# Mutating an antibody Fv against ribosomal protein eL31

The starting design was an antibody Fv modelled against the helices, strand and loops on one face of large ribosomal subunit protein eL31. Every structure and outcome here was calculated, and none was measured in an assay.

Target: MAPTKKGEKKKGRSAINEVVTREYTINVHKRIHGVSFKKRAPRAIKEIRKFAVKEMGTPDVRIDTRLNKAVWSKGVRNVPYRIRVRLSRKRNEDEDSPNKLYTLVTYVPVTTCKGLQTVNVDEN

Starting Fv: VH: QVQLQQSGAELMKPGASVKISCKATGYTITSHYMAWVKQRPGHGLEWIGEIYARYGFTNYNEKFKGKATFTADTSSNTAYMQLSSLTSEDSAVYYCARKSESNEALDYWGQGTTLTVSS VL: DIQMTQTTSSLSASLGDRVTISCRASQDIEKFLNWYQQKPDGTVKLLIYYVKYLHSGVPSRFSGSGSGTDYSLTISNLEQEDIATYFCQQNYDFDPTFGGGTKLEIK

Computed backbone of the complex, before any changes:
């Protein structure tokens, strides 16, 4: 199923309790400027988490292992400049968790991030 | 029923090295970072650093580089911290703690290991 | 490093009281603020993450609030088991830092 683009109207964030999926391009390079080479990959993951919390409004964020590998695969120094991600706010299936929602961050492998916009994604 | 069981108290002489263990049950240590925290009376809690056992990634607080070394043994589900060149400043209680993969808080802690370095 | 300050080092209150413990960061930490409880025997547990979200198994009499640089932990209807030292911690920066702790005693 191809992604369905949400309408053009610019609004604030979706309601915090809604299940939603969006694709973003994150400027990782801008967010880790000035960080020592040995800390760039772990700092990049930290900045991706902060981005997800801000955009999706949930404090619980899970980084998919393929995204971790994409950030770390070129060593701690060679962090991608831009990375395409999918942020999915999902219902927590863990009966013991007091929080009902979390955000899953997954890697979208693309040949270039140039010109890609933030889009809503239908994951039927 | 995540539990972290640390090795027992240690009494050491200056200049020696010590290795503190942290055995996990109720989960596999390759799934989370394990953090190490120092607590001295009057100095509060200090984050020493962390290890991700699956890939051997380590992150150290700059203050503890050269002092602390993290390792892990995935077959025994145990993380280790070695402290070298001990001084009286290393006398403290040391904790291991698991870092939550979803919120990065330290969601489960070991019982603590008391280290005494007598000069 | 981001400094976390808990100006009250110890506090006494009666059973059933409502108590508030303050924590201040040296810079805006964007609500990346956690609270831990250390019992007298040294046992440490996570209470609250991201200002107000309770960790699993934590009683609802614990609550948190704050933003920017100023944060607080509130314990309502104090119980004997709440005798502990309470630490705030920022995990906004890569190297997390802790407040100095507030020891709570019950009269």

Numbering is sequential along each chain; H: and L: mark the heavy and light chains, and unprefixed residues belong to the target.

CDR-H3 sat centrally, with H:S102 pairing backbone to backbone with V61, H:N103 hydrogen-bonding to D60, and H:E104 forming salt bridges with K46 and R49. Light-chain aromatics covered P42, K50, V53 and P59, while H:F57 rested on W72.

## 1. H:E101P

H:E101, in CDR-H3, hydrogen-bonded to R49 through its backbone. Predicted affinity was lower with proline, and the starting design remained the current lead. No reliable binding mode emerged. Proline restricts the backbone, which may have suited this version of the loop poorly.

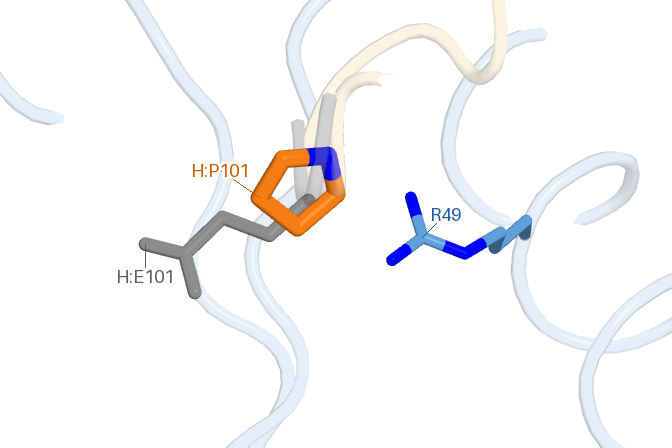
H:E101P beside R49, with the old side chain gray, the new one orange and target residues blue. The close-ups each come from a single predicted structure, whose polar contacts are dashed; the description keeps to bonds found in a majority of the models.

## 2. H:Y55R, H:S102P, L:D95G

H:S102 bonded to R49, D60 and V61, whereas H:Y55 had no lasting contact and L:D95 only grazed K39. The calculation strongly disfavored this candidate, and could not place it confidently. Proline lacks an amide hydrogen and might have disrupted the pairing with V61, though the other mutations could have contributed.

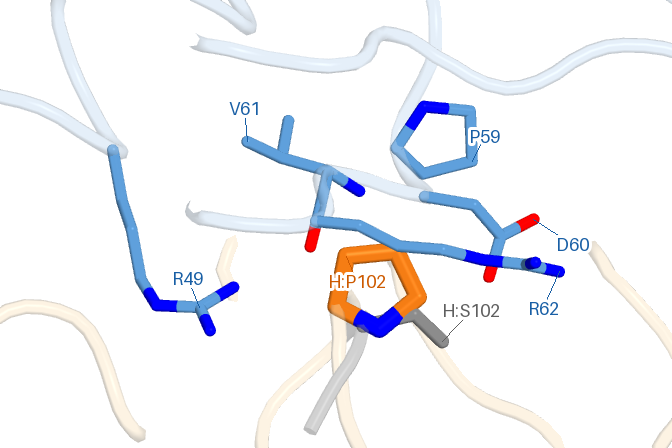
H:S102P laid onto the earlier pose, with R49, D60 and V61.

## 3. H:S31D, H:S102F, L:Y92H

H:S31 made no consistent contact, H:S102 offered its hydroxyl to D60, and L:Y92 lay against K50 with a backbone hydrogen bond. The set was predicted to strengthen binding and became the current lead.

H:F102 retained the backbone bonds and spread its ring over D60, R62 and the target's Y102. L:H92 kept the K50 bond, and H:D31 stayed unengaged. Elsewhere, H:Y52 and H:Y55 reached W72, and H:F57 reached P42. More buried surface may explain the gain, but no mutation can be credited alone.

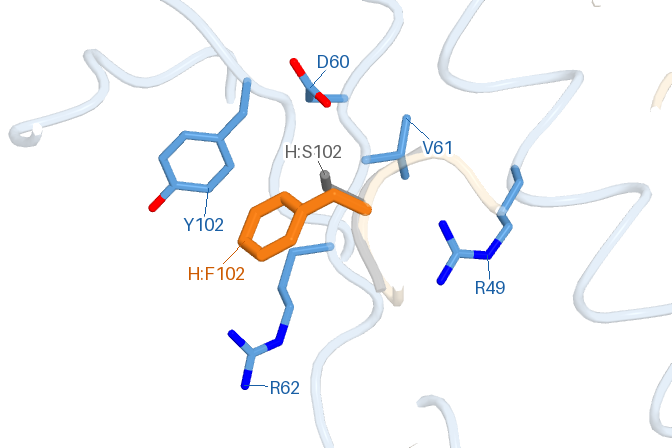
H:S102F among R49, D60, V61, R62 and target Y102.

## 4. L:F32Y, L:F94Y

In the current lead, L:F32 touched K50 and V53, and L:F94 in CDR-L3 touched K39, P42 and R43. Adding both hydroxyls was predicted to weaken binding. L:Y32 lost V53, L:Y94 merely brushed K46, and the heavy chain traded its recent W72 and P42 contacts for N68 and T65. The hydroxyls may have been awkward to bury against these surfaces.

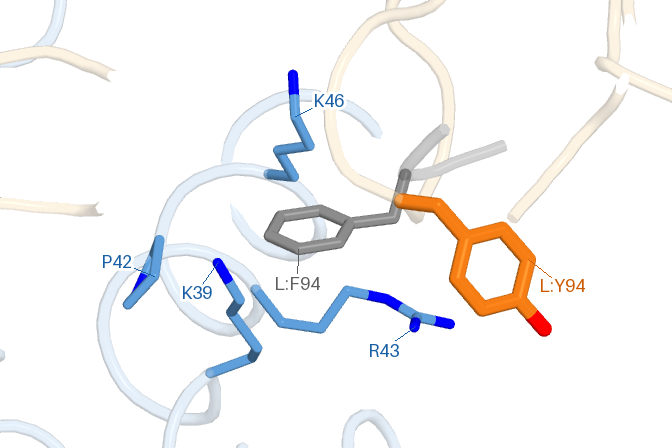
L:F94Y near K39, P42, R43 and K46.

## 5. H:Y33D, H:E101K, L:F94V

H:Y33 skimmed P42 and W72, H:E101 held R49 by its backbone, and L:F94 covered K39, P42 and R43. The combination was predicted to be tolerated, leaving the current lead in place.

H:D33 made no stable contact. H:K101 kept the backbone bond but put positive charge against R62, and L:V94 still touched P42 and R43. A new salt bridge between H:E62 and K38 may have helped offset lost W72 packing.

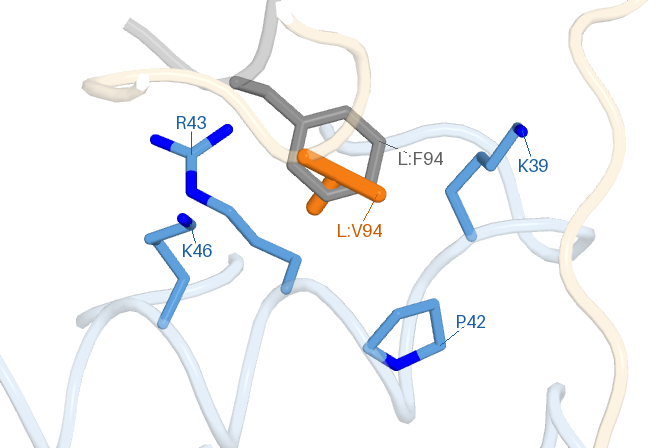
L:F94V with K39, P42, R43 and K46.

## 6. L:Y53Q, L:L54Y

In CDR-L2, L:Y53 rested against P59 and N99, and L:L54 scarcely reached P98. This candidate's predicted affinity was lower. L:Y54 settled against P98, but L:Q53 lost N99, and the heavy chain again shed contacts with W72. The added ring apparently did not compensate.

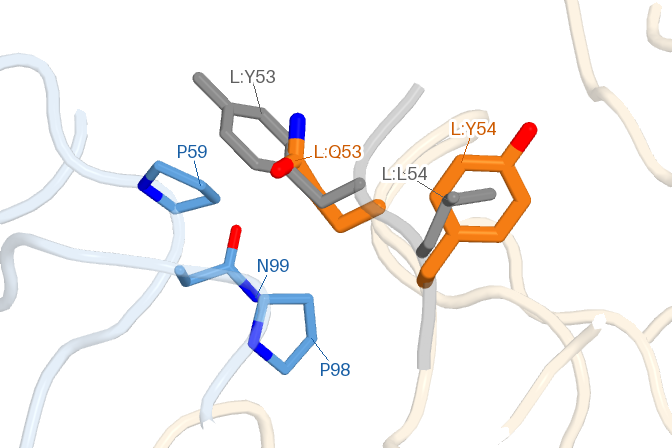
L:Y53Q and L:L54Y beside P59, P98 and N99.

## 7. H:E101V, H:F102L

Both residues bonded to R49 through the backbone, and H:F102 also paired with V61 and covered D60, R62 and target Y102. The pair was predicted to be severely damaging. No dependable pose remained to explain why, though neighboring branched side chains might have reshaped CDR-H3.

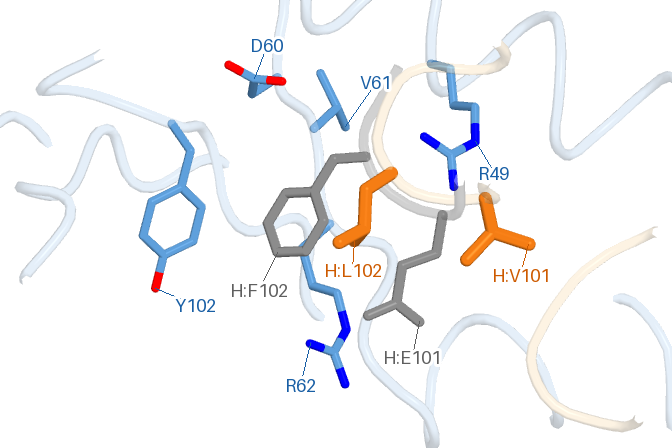
H:E101V and H:F102L laid onto the earlier pose, near R49, V61 and R62.

## 8. H:F102S, H:E104D

This candidate removed the ring lying on D60, R62 and target Y102, and shortened the acid bridging K46 and R49. Predicted affinity was essentially unchanged, and the current lead stood. H:S102 recovered the D60 hydrogen bond, while H:D104 preserved the salt bridges. The ring thus looked dispensable here, perhaps because backbone pairing and charge mattered more.

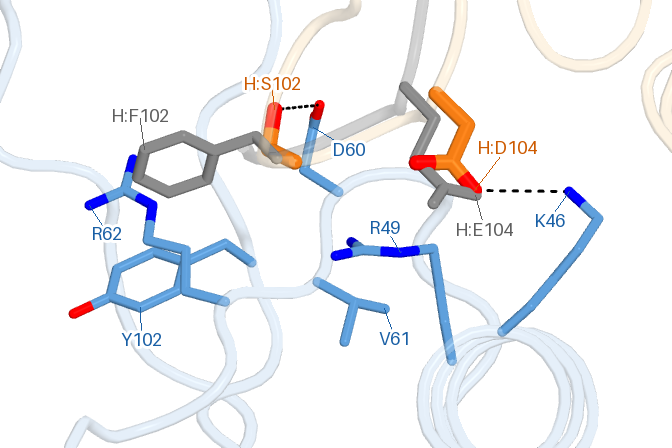
H:F102S and H:E104D with K46, R49, D60 and R62.

## 9. H:H32D, L:F94L

H:H32, in CDR-H1, had no regular partner, while L:F94 lay on K39, P42 and R43. The calculation favored this candidate, making it the current lead.

L:L94 added K46 to those contacts, L:D95 formed a salt bridge with K39, and H:F57 reached V76, although L:F32 lost V53 and L:Y53 lost N99. Leucine may have fitted better among the proline and the basic residues' hydrocarbon stems. H:D32 stayed unengaged, but could have helped through long-range attraction to this basic target.

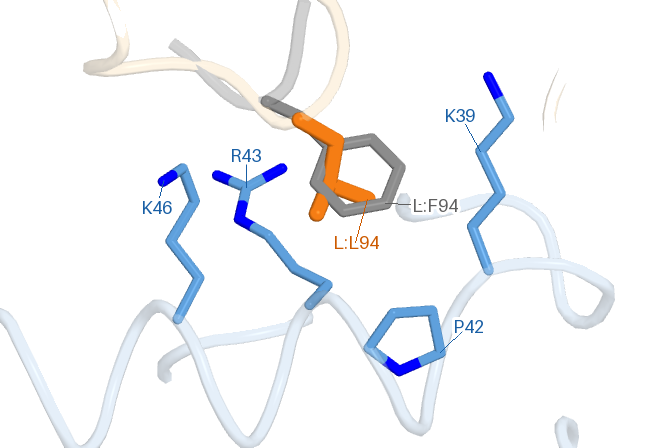
L:F94L against K39, P42, R43 and K46.

## 10. L:Y53R, L:S56A

L:Y53 now touched P59, and L:S56 lightly met D96 and P98. The replacements were predicted to weaken binding sharply. L:R53 kept P59 and hydrogen-bonded to N99, while L:A56 had no persistent contact. The Fv shifted, separating H:F102 and H:N103 from D60 and H:F57 from V76. Those losses probably outweighed the new bond.

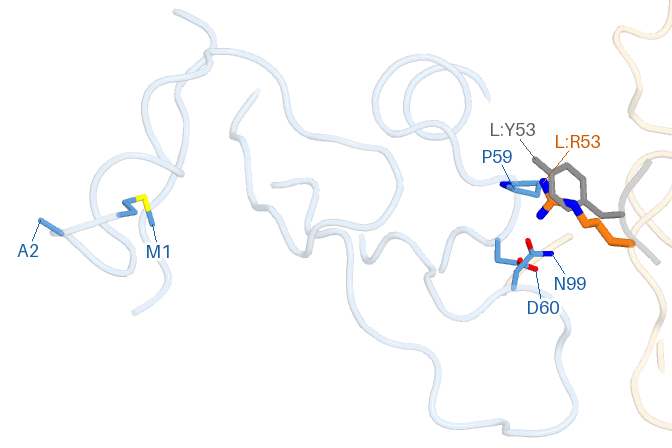
L:Y53R with M1, A2, P59, D60 and N99.

## 11. H:F102Y, L:F32D, L:H92D

H:F102 occupied its site beside D60, R62 and target Y102, L:F32 leaned on K50, and L:H92 hydrogen-bonded to it. Predicted affinity fell steeply, and the binding mode became uncertain. Acids near a lysine can look attractive, but losing the rings around K50 may have cost more; the tyrosine's effect could not be separated.

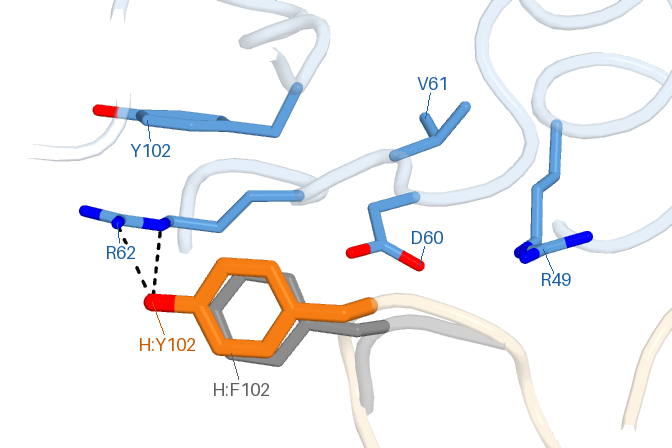
H:F102Y near R49, D60, V61, R62 and target Y102.

## 12. L:L94Q

L:L94 nestled among K39, P42, R43 and K46. Glutamine alone was predicted to be highly damaging, and left no trustworthy pose. Since phenylalanine, valine and leucine had all been accommodated, while tyrosine appeared in a disfavored candidate, this spot likely needed a nonpolar side chain.

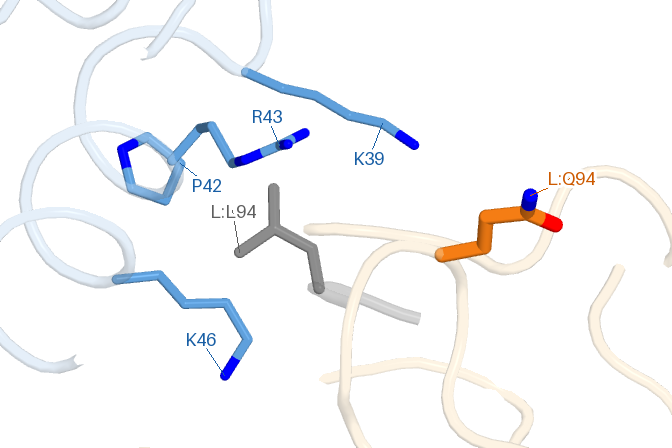
L:L94Q laid onto the earlier pose, with K39, P42, R43 and K46.

## 13. H:Y55L, H:N59D, L:Y49L

H:Y55 touched W72, and H:N59 hydrogen-bonded to K39. The framework residue L:Y49 covered P59 and D60 and hydrogen-bonded to D60 and N99. This set was disfavored by the calculation.

H:L55 kept W72, and salt bridges formed from H:D59 to K39 and L:E30 to K54. However, L:L49 retained only P59, and H:Y52 let go of N68 and W72. Losing the tyrosine's hydrogen bonds was a plausible cost.

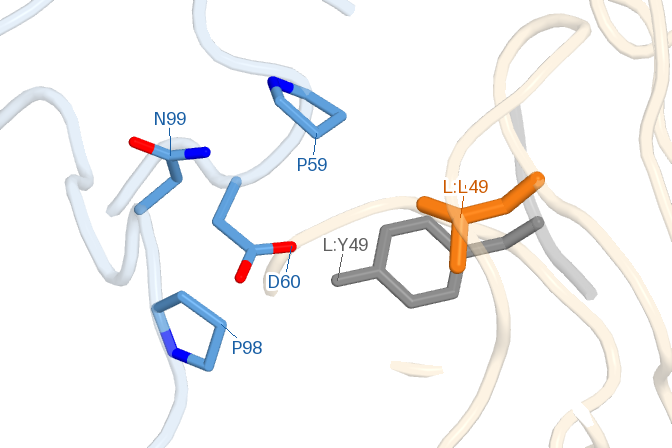
L:Y49L beside P59, D60, P98 and N99.

## 14. H:E101P

In the current lead, from candidate 9, H:E101 still held R49 through its backbone. Proline was predicted to be advantageous, and the mutation was kept. H:P101 preserved that bond and added packing against R62. The same mutation had been disfavored in candidate 1, so the intervening changes, possibly the neighboring H:F102, may have set up a loop shape that proline could stabilize.

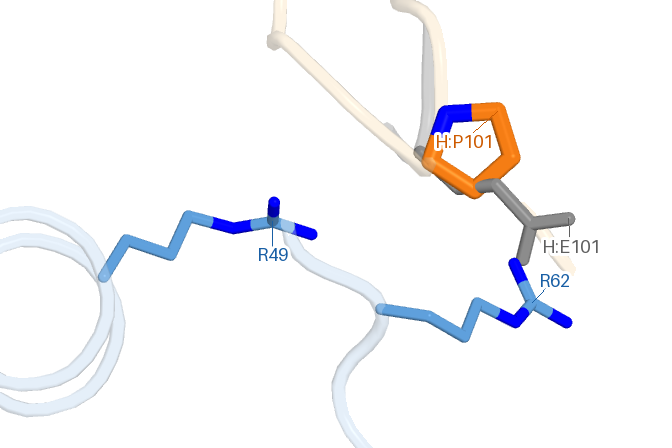
H:E101P with R49 and R62.

## What the predictions favor against eL31

Candidate 14 was the best overall, with a confidently modelled interface and much higher predicted affinity than the start. It carried H:S31D, H:H32D, H:E101P, H:S102F, L:Y92H and L:F94L.

Final Fv: VH: QVQLQQSGAELMKPGASVKISCKATGYTITDDYMAWVKQRPGHGLEWIGEIYARYGFTNYNEKFKGKATFTADTSSNTAYMQLSSLTSEDSAVYYCARKSPFNEALDYWGQGTTLTVSS VL: DIQMTQTTSSLSASLGDRVTISCRASQDIEKFLNWYQQKPDGTVKLLIYYVKYLHSGVPSRFSGSGSGTDYSLTISNLEQEDIATYFCQQNHDLDPTFGGGTKLEIK

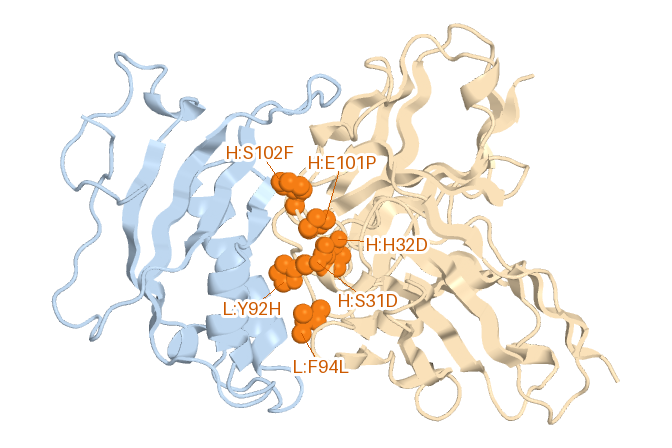
The final complex, with the target pale blue, the binder pale orange and side chains that differ from the start as orange spheres.

The predictions favored a CDR-H3 whose backbone met R49 and V61, with phenylalanine or serine at H:102, H:N103 bonding to D60, and an acid at H:104 facing K46 and R49. Proline at H:101 helped only in the later background.

Around that core, they favored a nonpolar residue such as leucine at L:94, rings at L:32 and L:92 beside K50, tyrosines at L:49 and L:53 near P59, and CDR-H2 aromatics over W72. The clearest thing to avoid was glutamine at L:94. On evidence from combined mutations only, they also argued against proline or leucine at H:102, paired acids around K50, and giving up those light-chain tyrosines.